# Fitting an antibody to a GP-PDE domain, swap by swap

A protein surface that mixes oily side chains with acids and bases sets a binder two problems at once: covering the greasy parts snugly, and not stranding any charges along the way. That was the challenge for an antibody Fv aimed at a GP-PDE domain-containing protein from the Terrabacteria group. All structures and binding outcomes here were computed from models, not measured.

Target sequence: MPLISDNWMLHFRWMGDGPMPDDERMKLRGIVERAHRQGQRVRFWATPDAPGRARDAVWTEVLRAGVDYINTDDLGGLRQFLLQHDPAPSAPHR

Starting design: VH: QVQLQESGPGLVKPSETLSLTCSISGVSINKNIWSWIRQSPGKGLEWIGYIYGKDNTNYNPSLKSRLTISVDTSKNQFSLKITSVTAADTAVYYCASWSNSSGKITVYWGQGTPVTVSS VL: EIVLTQSPATLSVSPGGRASLSCRASQSDGDDLSWYQQKPGQAPRLVIYGTSYRATDISPRFSGSRSGTDFNLTISRMQSGDFAVYFCQQREIGSVTFGQGTKLEIK

The predicted pose of the binder on its target:
Amino acid sequence: MPLISDNWMLHFRWMGDGPMPDDERMKLRGIVERAHRQGQRVRFWATPDAPGRARDAVWTEVLRAGVDYINTDDLGGLRQFLLQHDPAPSAPHR
Amino acid sequence: QVQLQESGPGLVKPSETLSLTCSISGVSINKNIWSWIRQSPGKGLEWIGYIYGKDNTNYNPSLKSRLTISVDTSKNQFSLKITSVTAADTAVYYCASWSNSSGKITVYWGQGTPVTVSS
Amino acid sequence: EIVLTQSPATLSVSPGGRASLSCRASQSDGDDLSWYQQKPGQAPRLVIYGTSYRATDISPRFSGSRSGTDFNLTISRMQSGDFAVYFCQQREIGSVTFGQGTKLEIK
Repeated sequence: MPLISDNWMLHFRWMGDGPMPDDERMKLRGIVERAHRQGQRVRFWATPDAPGRARDAVWTEVLRAGVDYINTDDLGGLRQFLLQHDPAPSAPHR
Repeated sequence: QVQLQESGPGLVKPSETLSLTCSISGVSINKNIWSWIRQSPGKGLEWIGYIYGKDNTNYNPSLKSRLTISVDTSKNQFSLKITSVTAADTAVYYCASWSNSSGKITVYWGQGTPVTVSS
Repeated sequence: EIVLTQSPATLSVSPGGRASLSCRASQSDGDDLSWYQQKPGQAPRLVIYGTSYRATDISPRFSGSRSGTDFNLTISRMQSGDFAVYFCQQREIGSVTFGQGTKLEIK
């Protein structure tokens, strides 16, 4: 499966502080939908990765949008997050 | 206060390697997305690629086989190498940075450095 | 790969007038289109990002819009500093492309 991968900060201004703006949420979901129609997988890097509300908020939105891989230096934290939020979790990616 | 400055040879022979450096001041190289963009005489802009951190790169697919973008953290610099150059690589080369600071988008540019590929 | 086609290639406008520059994308790229201004001998300058958001310190005389895959930059009350070449840019994942430019010149 072809992978498309890019830096989050190039595409999004929201870094997990407060609710994701509606226009950025729709953009994220559109990116994933277009990639999947073309048989591609999606990964973003440079998302917030310090434990806390901002990271959890971004992880929640990317999981809900169907992003295929989550980059993190905290694999244990991601595993625990996925067990709580995703019955078919995305693969951790480092 | 953030400043970018390209440096490198202005003339490169065909089949040789184009090598440029971008010196950064006013911000740490670890903070931003660092890009190379070129502009052909009389033509539009072409994105070459970018690097984030030490080795996270994305390259223009049309140039990818000939490109290397790398970082020297100790000098706060990043560089571009394009191998096997031809006249089609003659352009003004810019380094640039996309900065997202608390939702405020700023794009910083160097002043550009002309590179000519000629015998 | 998204191809951006700008029109017209050159647009002549009197000072004080209104300019409308077009950028057509070959396929939908969402709302992630930017506009840059470039004056002779200078690097490009970001004017609009995300289709319609003005960059820092850009006059409200500049506005961006879209209809389907057609994007427009509008400049009202043209001033001497607005005569330049304008490029549109899209940033789909893993792909960054620019339009070929529109030269905005004094009539």

Residues are numbered sequentially along each chain, not by an antibody numbering scheme.

## 1. Heavy-chain N56K + light-chain Y49R

Heavy-chain N56 sat in CDR-H2 and light-chain Y49 in the framework. The starting design had no reliable pose, so their contacts were unknown.

With both swaps, binding was expected to increase, and the pair became the current lead. Heavy-chain K56 rested on target W45, plausibly because lysine's long stem suits an aromatic face. Light-chain R49 landed near the like-charged target R13. Neither swap was tested alone.

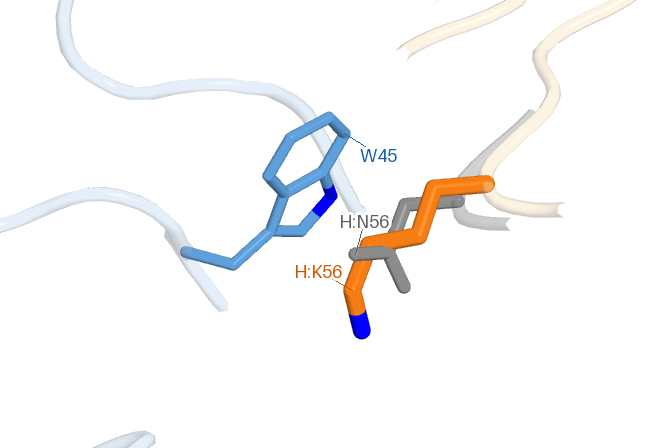
Heavy-chain N56K beside target W45, with the old side chain in gray, the new one in orange and target residues in blue. Dashes in these pictures mark polar contacts in a single prediction; the text goes by what most predictions agree on, which may be fewer bonds.

## 2. Light-chain R91H

R91, in CDR-L3, lay against target L10 and H11.

Predicted binding strength shrank. Histidine hydrogen-bonded to the target's L10 backbone but gave up that packing, and heavy-chain Y50 and W98 each lost a contact. Arginine's reach may have mattered more than the added bond.

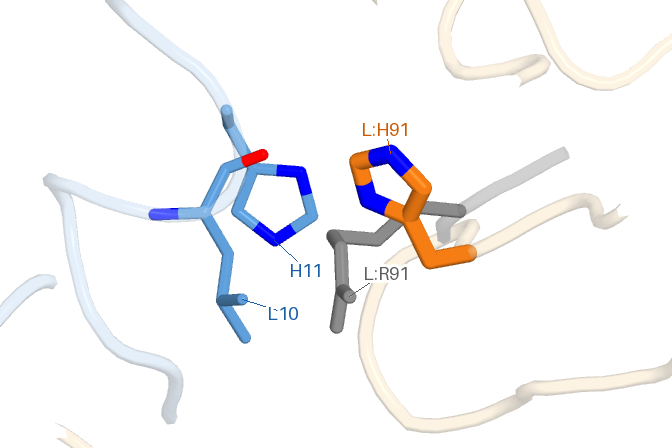
Light-chain R91H with target L10 and H11.

## 3. Light-chain R49H

This framework arginine stood close to the positive charge of target R13.

The swap left the modelled association about the same, so the current lead stayed. Histidine packed against target R13, while contacts elsewhere came and went. Removing the like charge was apparently not enough by itself.

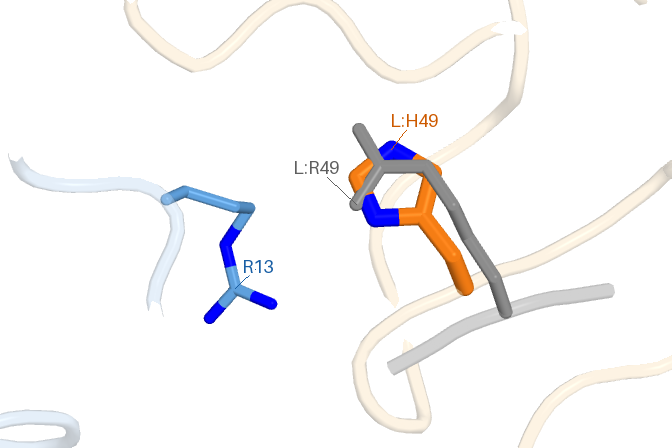
Light-chain R49H with target R13.

## 4. Heavy-chain G103Y + light-chain I93T

Heavy-chain G103, in CDR-H3, only grazed target R13. Light-chain I93, in CDR-L3, nestled among target I4, S5, H11, I31 and F44.

Predicted binding was severely impaired, and no dependable pose emerged. Threonine may have been too small and polar for that largely oily patch, or tyrosine too bulky for the glycine's place.

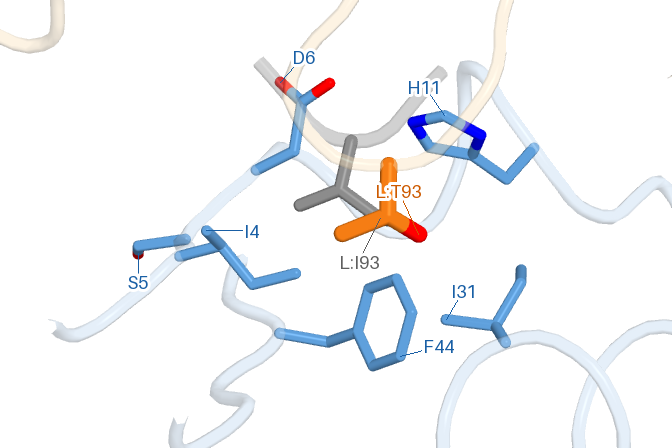
Light-chain I93T laid onto the earlier design's pose, with target I4, I31 and F44.

## 5. Heavy-chain Y50E + Y52K

Both CDR-H2 tyrosines leaned on target W45. Y50 also touched target L10 and D6, hydrogen-bonding to the latter.

Binding was expected to fall far below that of the current lead, and the model found no convincing pose. Losing both rings while placing an acid near target D6 could explain it.

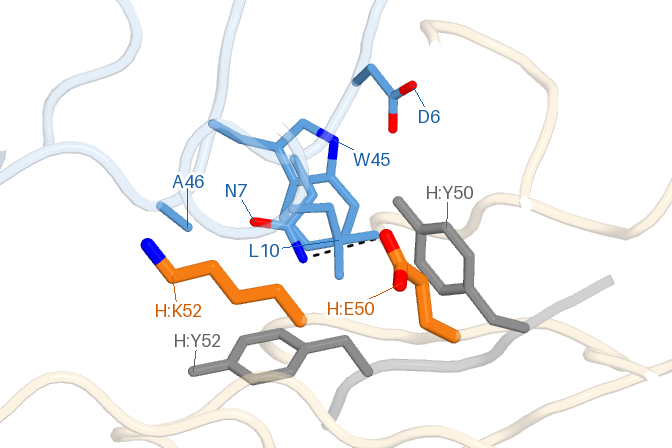
Heavy-chain Y50E + Y52K with target D6, L10 and W45.

## 6. Light-chain I93Y

This swap changed only the isoleucine lying among target I4, S5, H11, I31 and F44.

Computed binding strength shrank sharply, with no trustworthy pose. The patch probably could not accommodate a large, rigid ring tipped with a hydroxyl.

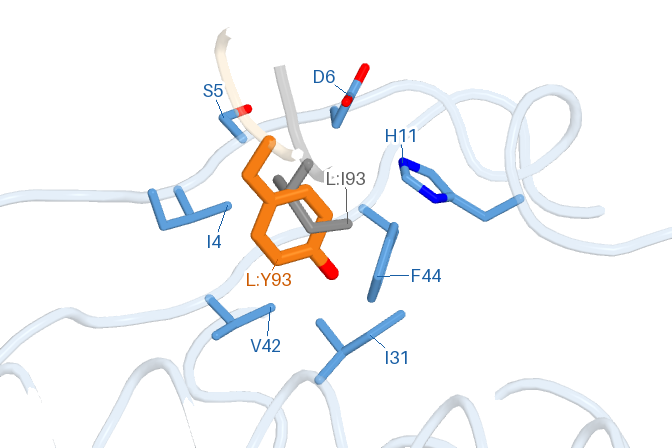
Light-chain I93Y with target I4, I31, V42 and F44.

## 7. Light-chain G30Y + I93L

G30, in CDR-L1, had no consistent contact with the target, while I93 occupied the patch around target I4, I31 and F44.

Together, the swaps greatly strengthened the predicted association and became the current lead. Light-chain Y30 packed against target K27, and L93 met target I4, D6, I31, V42 and F44. Leucine branches farther from the backbone than isoleucine and may have fitted better, though this trial could not divide the credit.

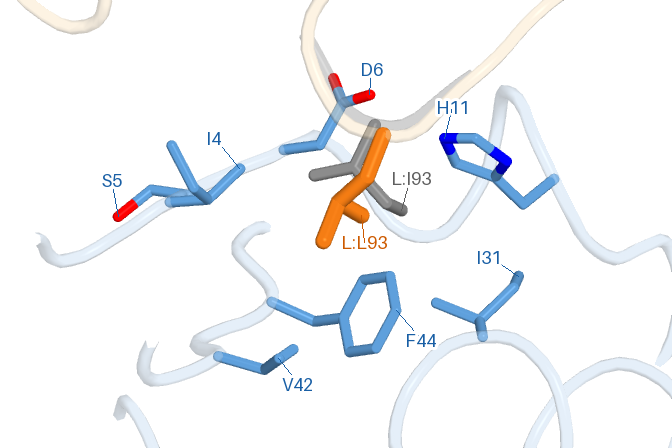
Light-chain I93L with target I4, D6, I31, V42 and F44.

## 8. Heavy-chain I33R + light-chain L93M

Heavy-chain I33, in CDR-H1, touched target N7 and L10. Light-chain L93 held its newly acquired place against the oily patch.

Modelled binding was badly impaired, and the pose became uncertain. A long, charged arginine pressed against target L10 was a plausible cause, but methionine's share was unresolved.

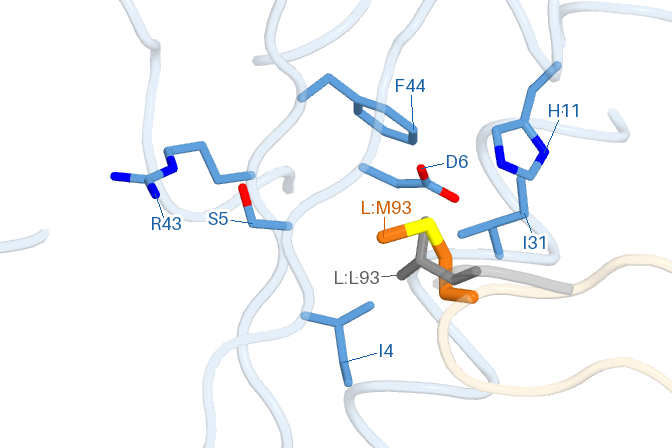
Light-chain L93M with target I4, I31 and F44.

## 9. Heavy-chain W98H + light-chain R49Y

Heavy-chain W98, in CDR-H3, rested on target L10. Light-chain R49, here returned to the starting tyrosine, was still near target R13.

Binding was expected to rise, making this the current lead. Heavy-chain H98 kept the contact with target L10, while light-chain Y49 and heavy-chain I105 both packed against target R13. Aromatic rings pair well with arginine, but the smaller heavy-chain residue could also have contributed.

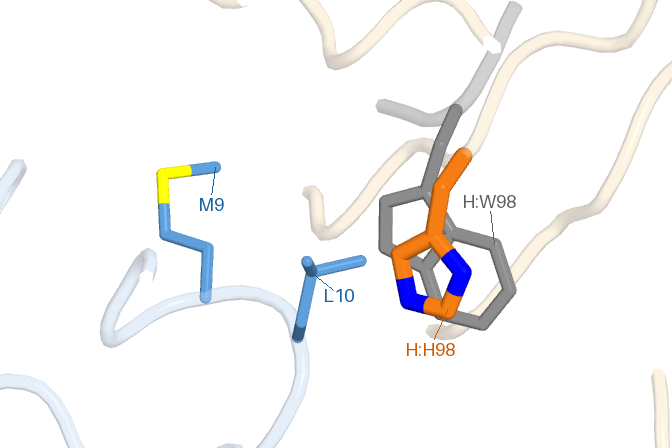
Heavy-chain W98H with target M9 and L10.

## 10. Light-chain R91N

R91 still spanned target L10 and H11.

Predicted binding strength dropped. Asparagine touched target H11 and formed a backbone hydrogen bond with it, but no longer reached L10. As with histidine, a shorter side chain seemed unable to cover both residues.

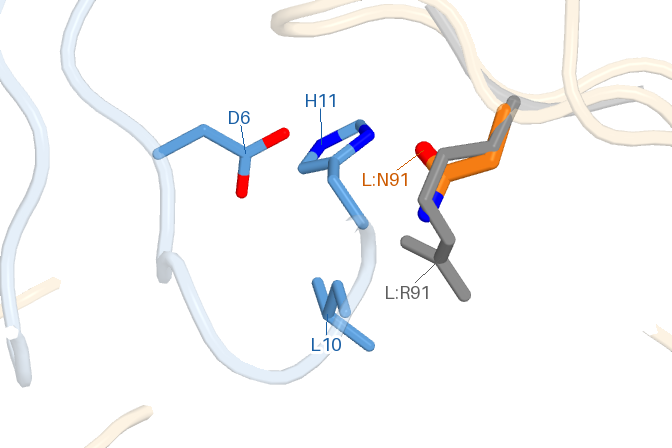
Light-chain R91N with target D6, L10 and H11.

## 11. Light-chain L93I

L93 was packed against target I4, I31, V42 and F44.

Restoring isoleucine greatly weakened the computed association. It touched all of those residues, plus target S5 and D6, so the contacts did not explain the loss. Shape was the likely difference, and this isolated reversal supported leucine's role in trial 7.

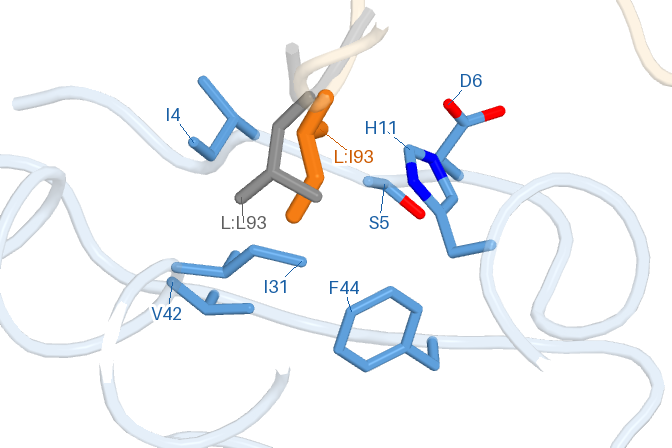
Light-chain L93I with target I4, I31, V42 and F44.

## 12. Heavy-chain Y50N + Y52D

Y50 packed against target D6, L10 and W45, hydrogen-bonding to D6 and the N7 backbone. Y52 touched target A46.

Predicted binding was roughly preserved, and the current lead was kept. Heavy-chain N50 only brushed target D6 and L10, but D52 hydrogen-bonded to target N7 and W45. Those bonds may have offset the lost packing, so the rings were evidently replaceable.

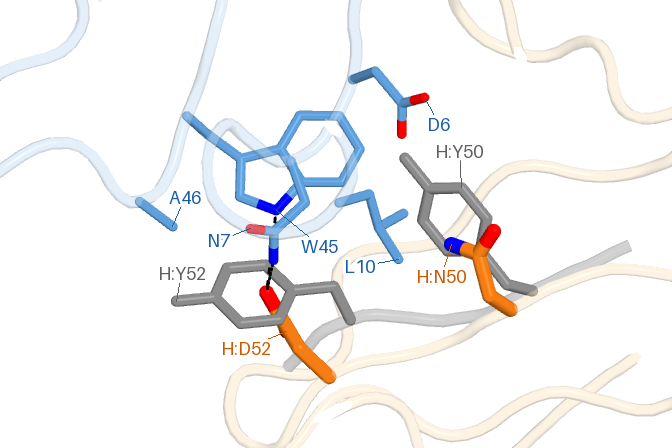
Heavy-chain Y50N + Y52D with target D6, N7 and W45.

## 13. Heavy-chain Y50V

This time Y50, with its ties to target D6, N7, L10 and W45, was changed alone.

Binding was expected to decrease. Valine made no lasting contact with the target. Short and unable to hydrogen-bond through its side chain, it probably left a gap that nothing adequately made up for.

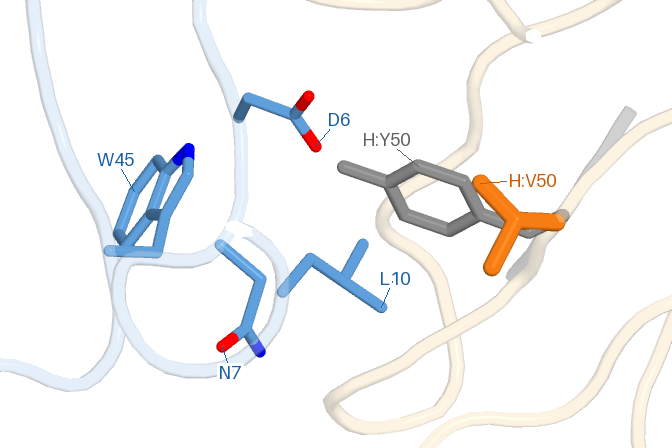
Heavy-chain Y50V with target D6, N7, L10 and W45.

## 14. Heavy-chain Y50H + light-chain L93M

Heavy-chain Y50 lay across target D6, L10 and W45, and light-chain L93 against target I4, I31, V42 and F44.

Modelled binding strength held about steady, leaving the current lead in place. Histidine retained the hydrogen bond to target D6, and flexible methionine covered much of leucine's patch. Methionine's acceptability here cast more suspicion on heavy-chain I33R in trial 8.

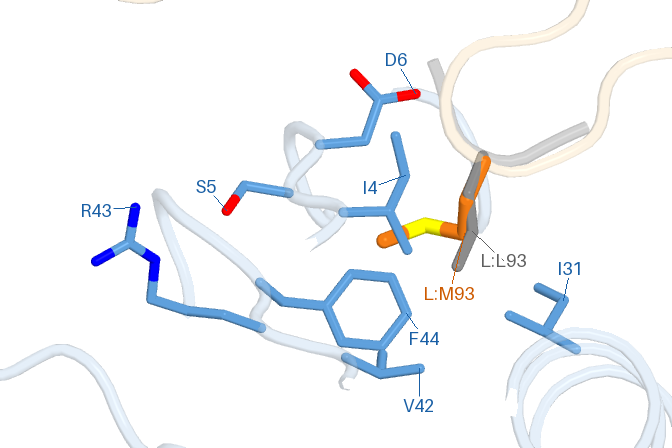
Light-chain L93M with target I4, D6, I31 and F44.

## 15. Light-chain Y49W

The framework tyrosine packed against target R13.

The swap strengthened the predicted association and was kept. Tryptophan reached across target H11, F12 and R13, and heavy-chain G103 gained a backbone hydrogen bond to R13, although light-chain Y53 lost its bond there. The broader ring probably covered this stretch more fully.

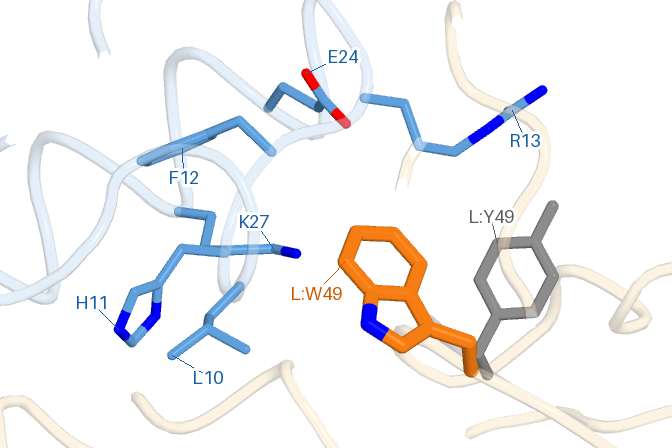
Light-chain Y49W with target H11, F12 and R13.

## What this target wants

The best design came from trial 15 and carried heavy-chain N56K + W98H and light-chain G30Y + Y49W + I93L. It had a confidently modelled interface and far stronger predicted binding than the start.

Final design: VH: QVQLQESGPGLVKPSETLSLTCSISGVSINKNIWSWIRQSPGKGLEWIGYIYGKDKTNYNPSLKSRLTISVDTSKNQFSLKITSVTAADTAVYYCASHSNSSGKITVYWGQGTPVTVSS VL: EIVLTQSPATLSVSPGGRASLSCRASQSDYDDLSWYQQKPGQAPRLVIWGTSYRATDISPRFSGSRSGTDFNLTISRMQSGDFAVYFCQQRELGSVTFGQGTKLEIK

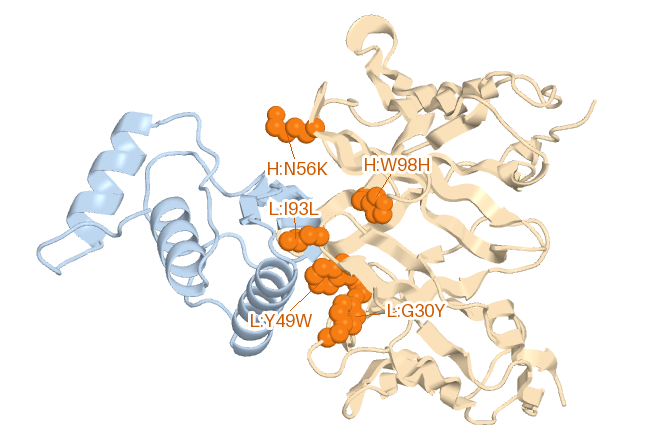
The final complex, with the target in pale blue, the binder in pale orange and side chains that differ from the start as orange spheres.

The predictions favored leucine at light-chain 93, against target I4, I31, V42 and F44, with methionine a possible alternative. They also favored a broad aromatic at light-chain 49, beside target H11 to R13, and arginine's reach at light-chain 91, across target L10 and H11.

At heavy-chain 50, tyrosine suited target D6, while histidine and asparagine were tolerated alongside other swaps. Heavy-chain I33 and H98 covered target L10, and Y52 and K56 rested on target W45. Salt bridges, untested by any swap, linked light-chain D29 to target R34 and R37, light-chain E92 to target R34, and light-chain D32 to target K27.

The models argued against isoleucine or tyrosine at light-chain 93, histidine or asparagine at light-chain 91, and valine at heavy-chain 50. Heavy-chain I33R, G103Y and Y50E + Y52K, and light-chain I93T, also looked risky, though each individual swap was seen only in combination.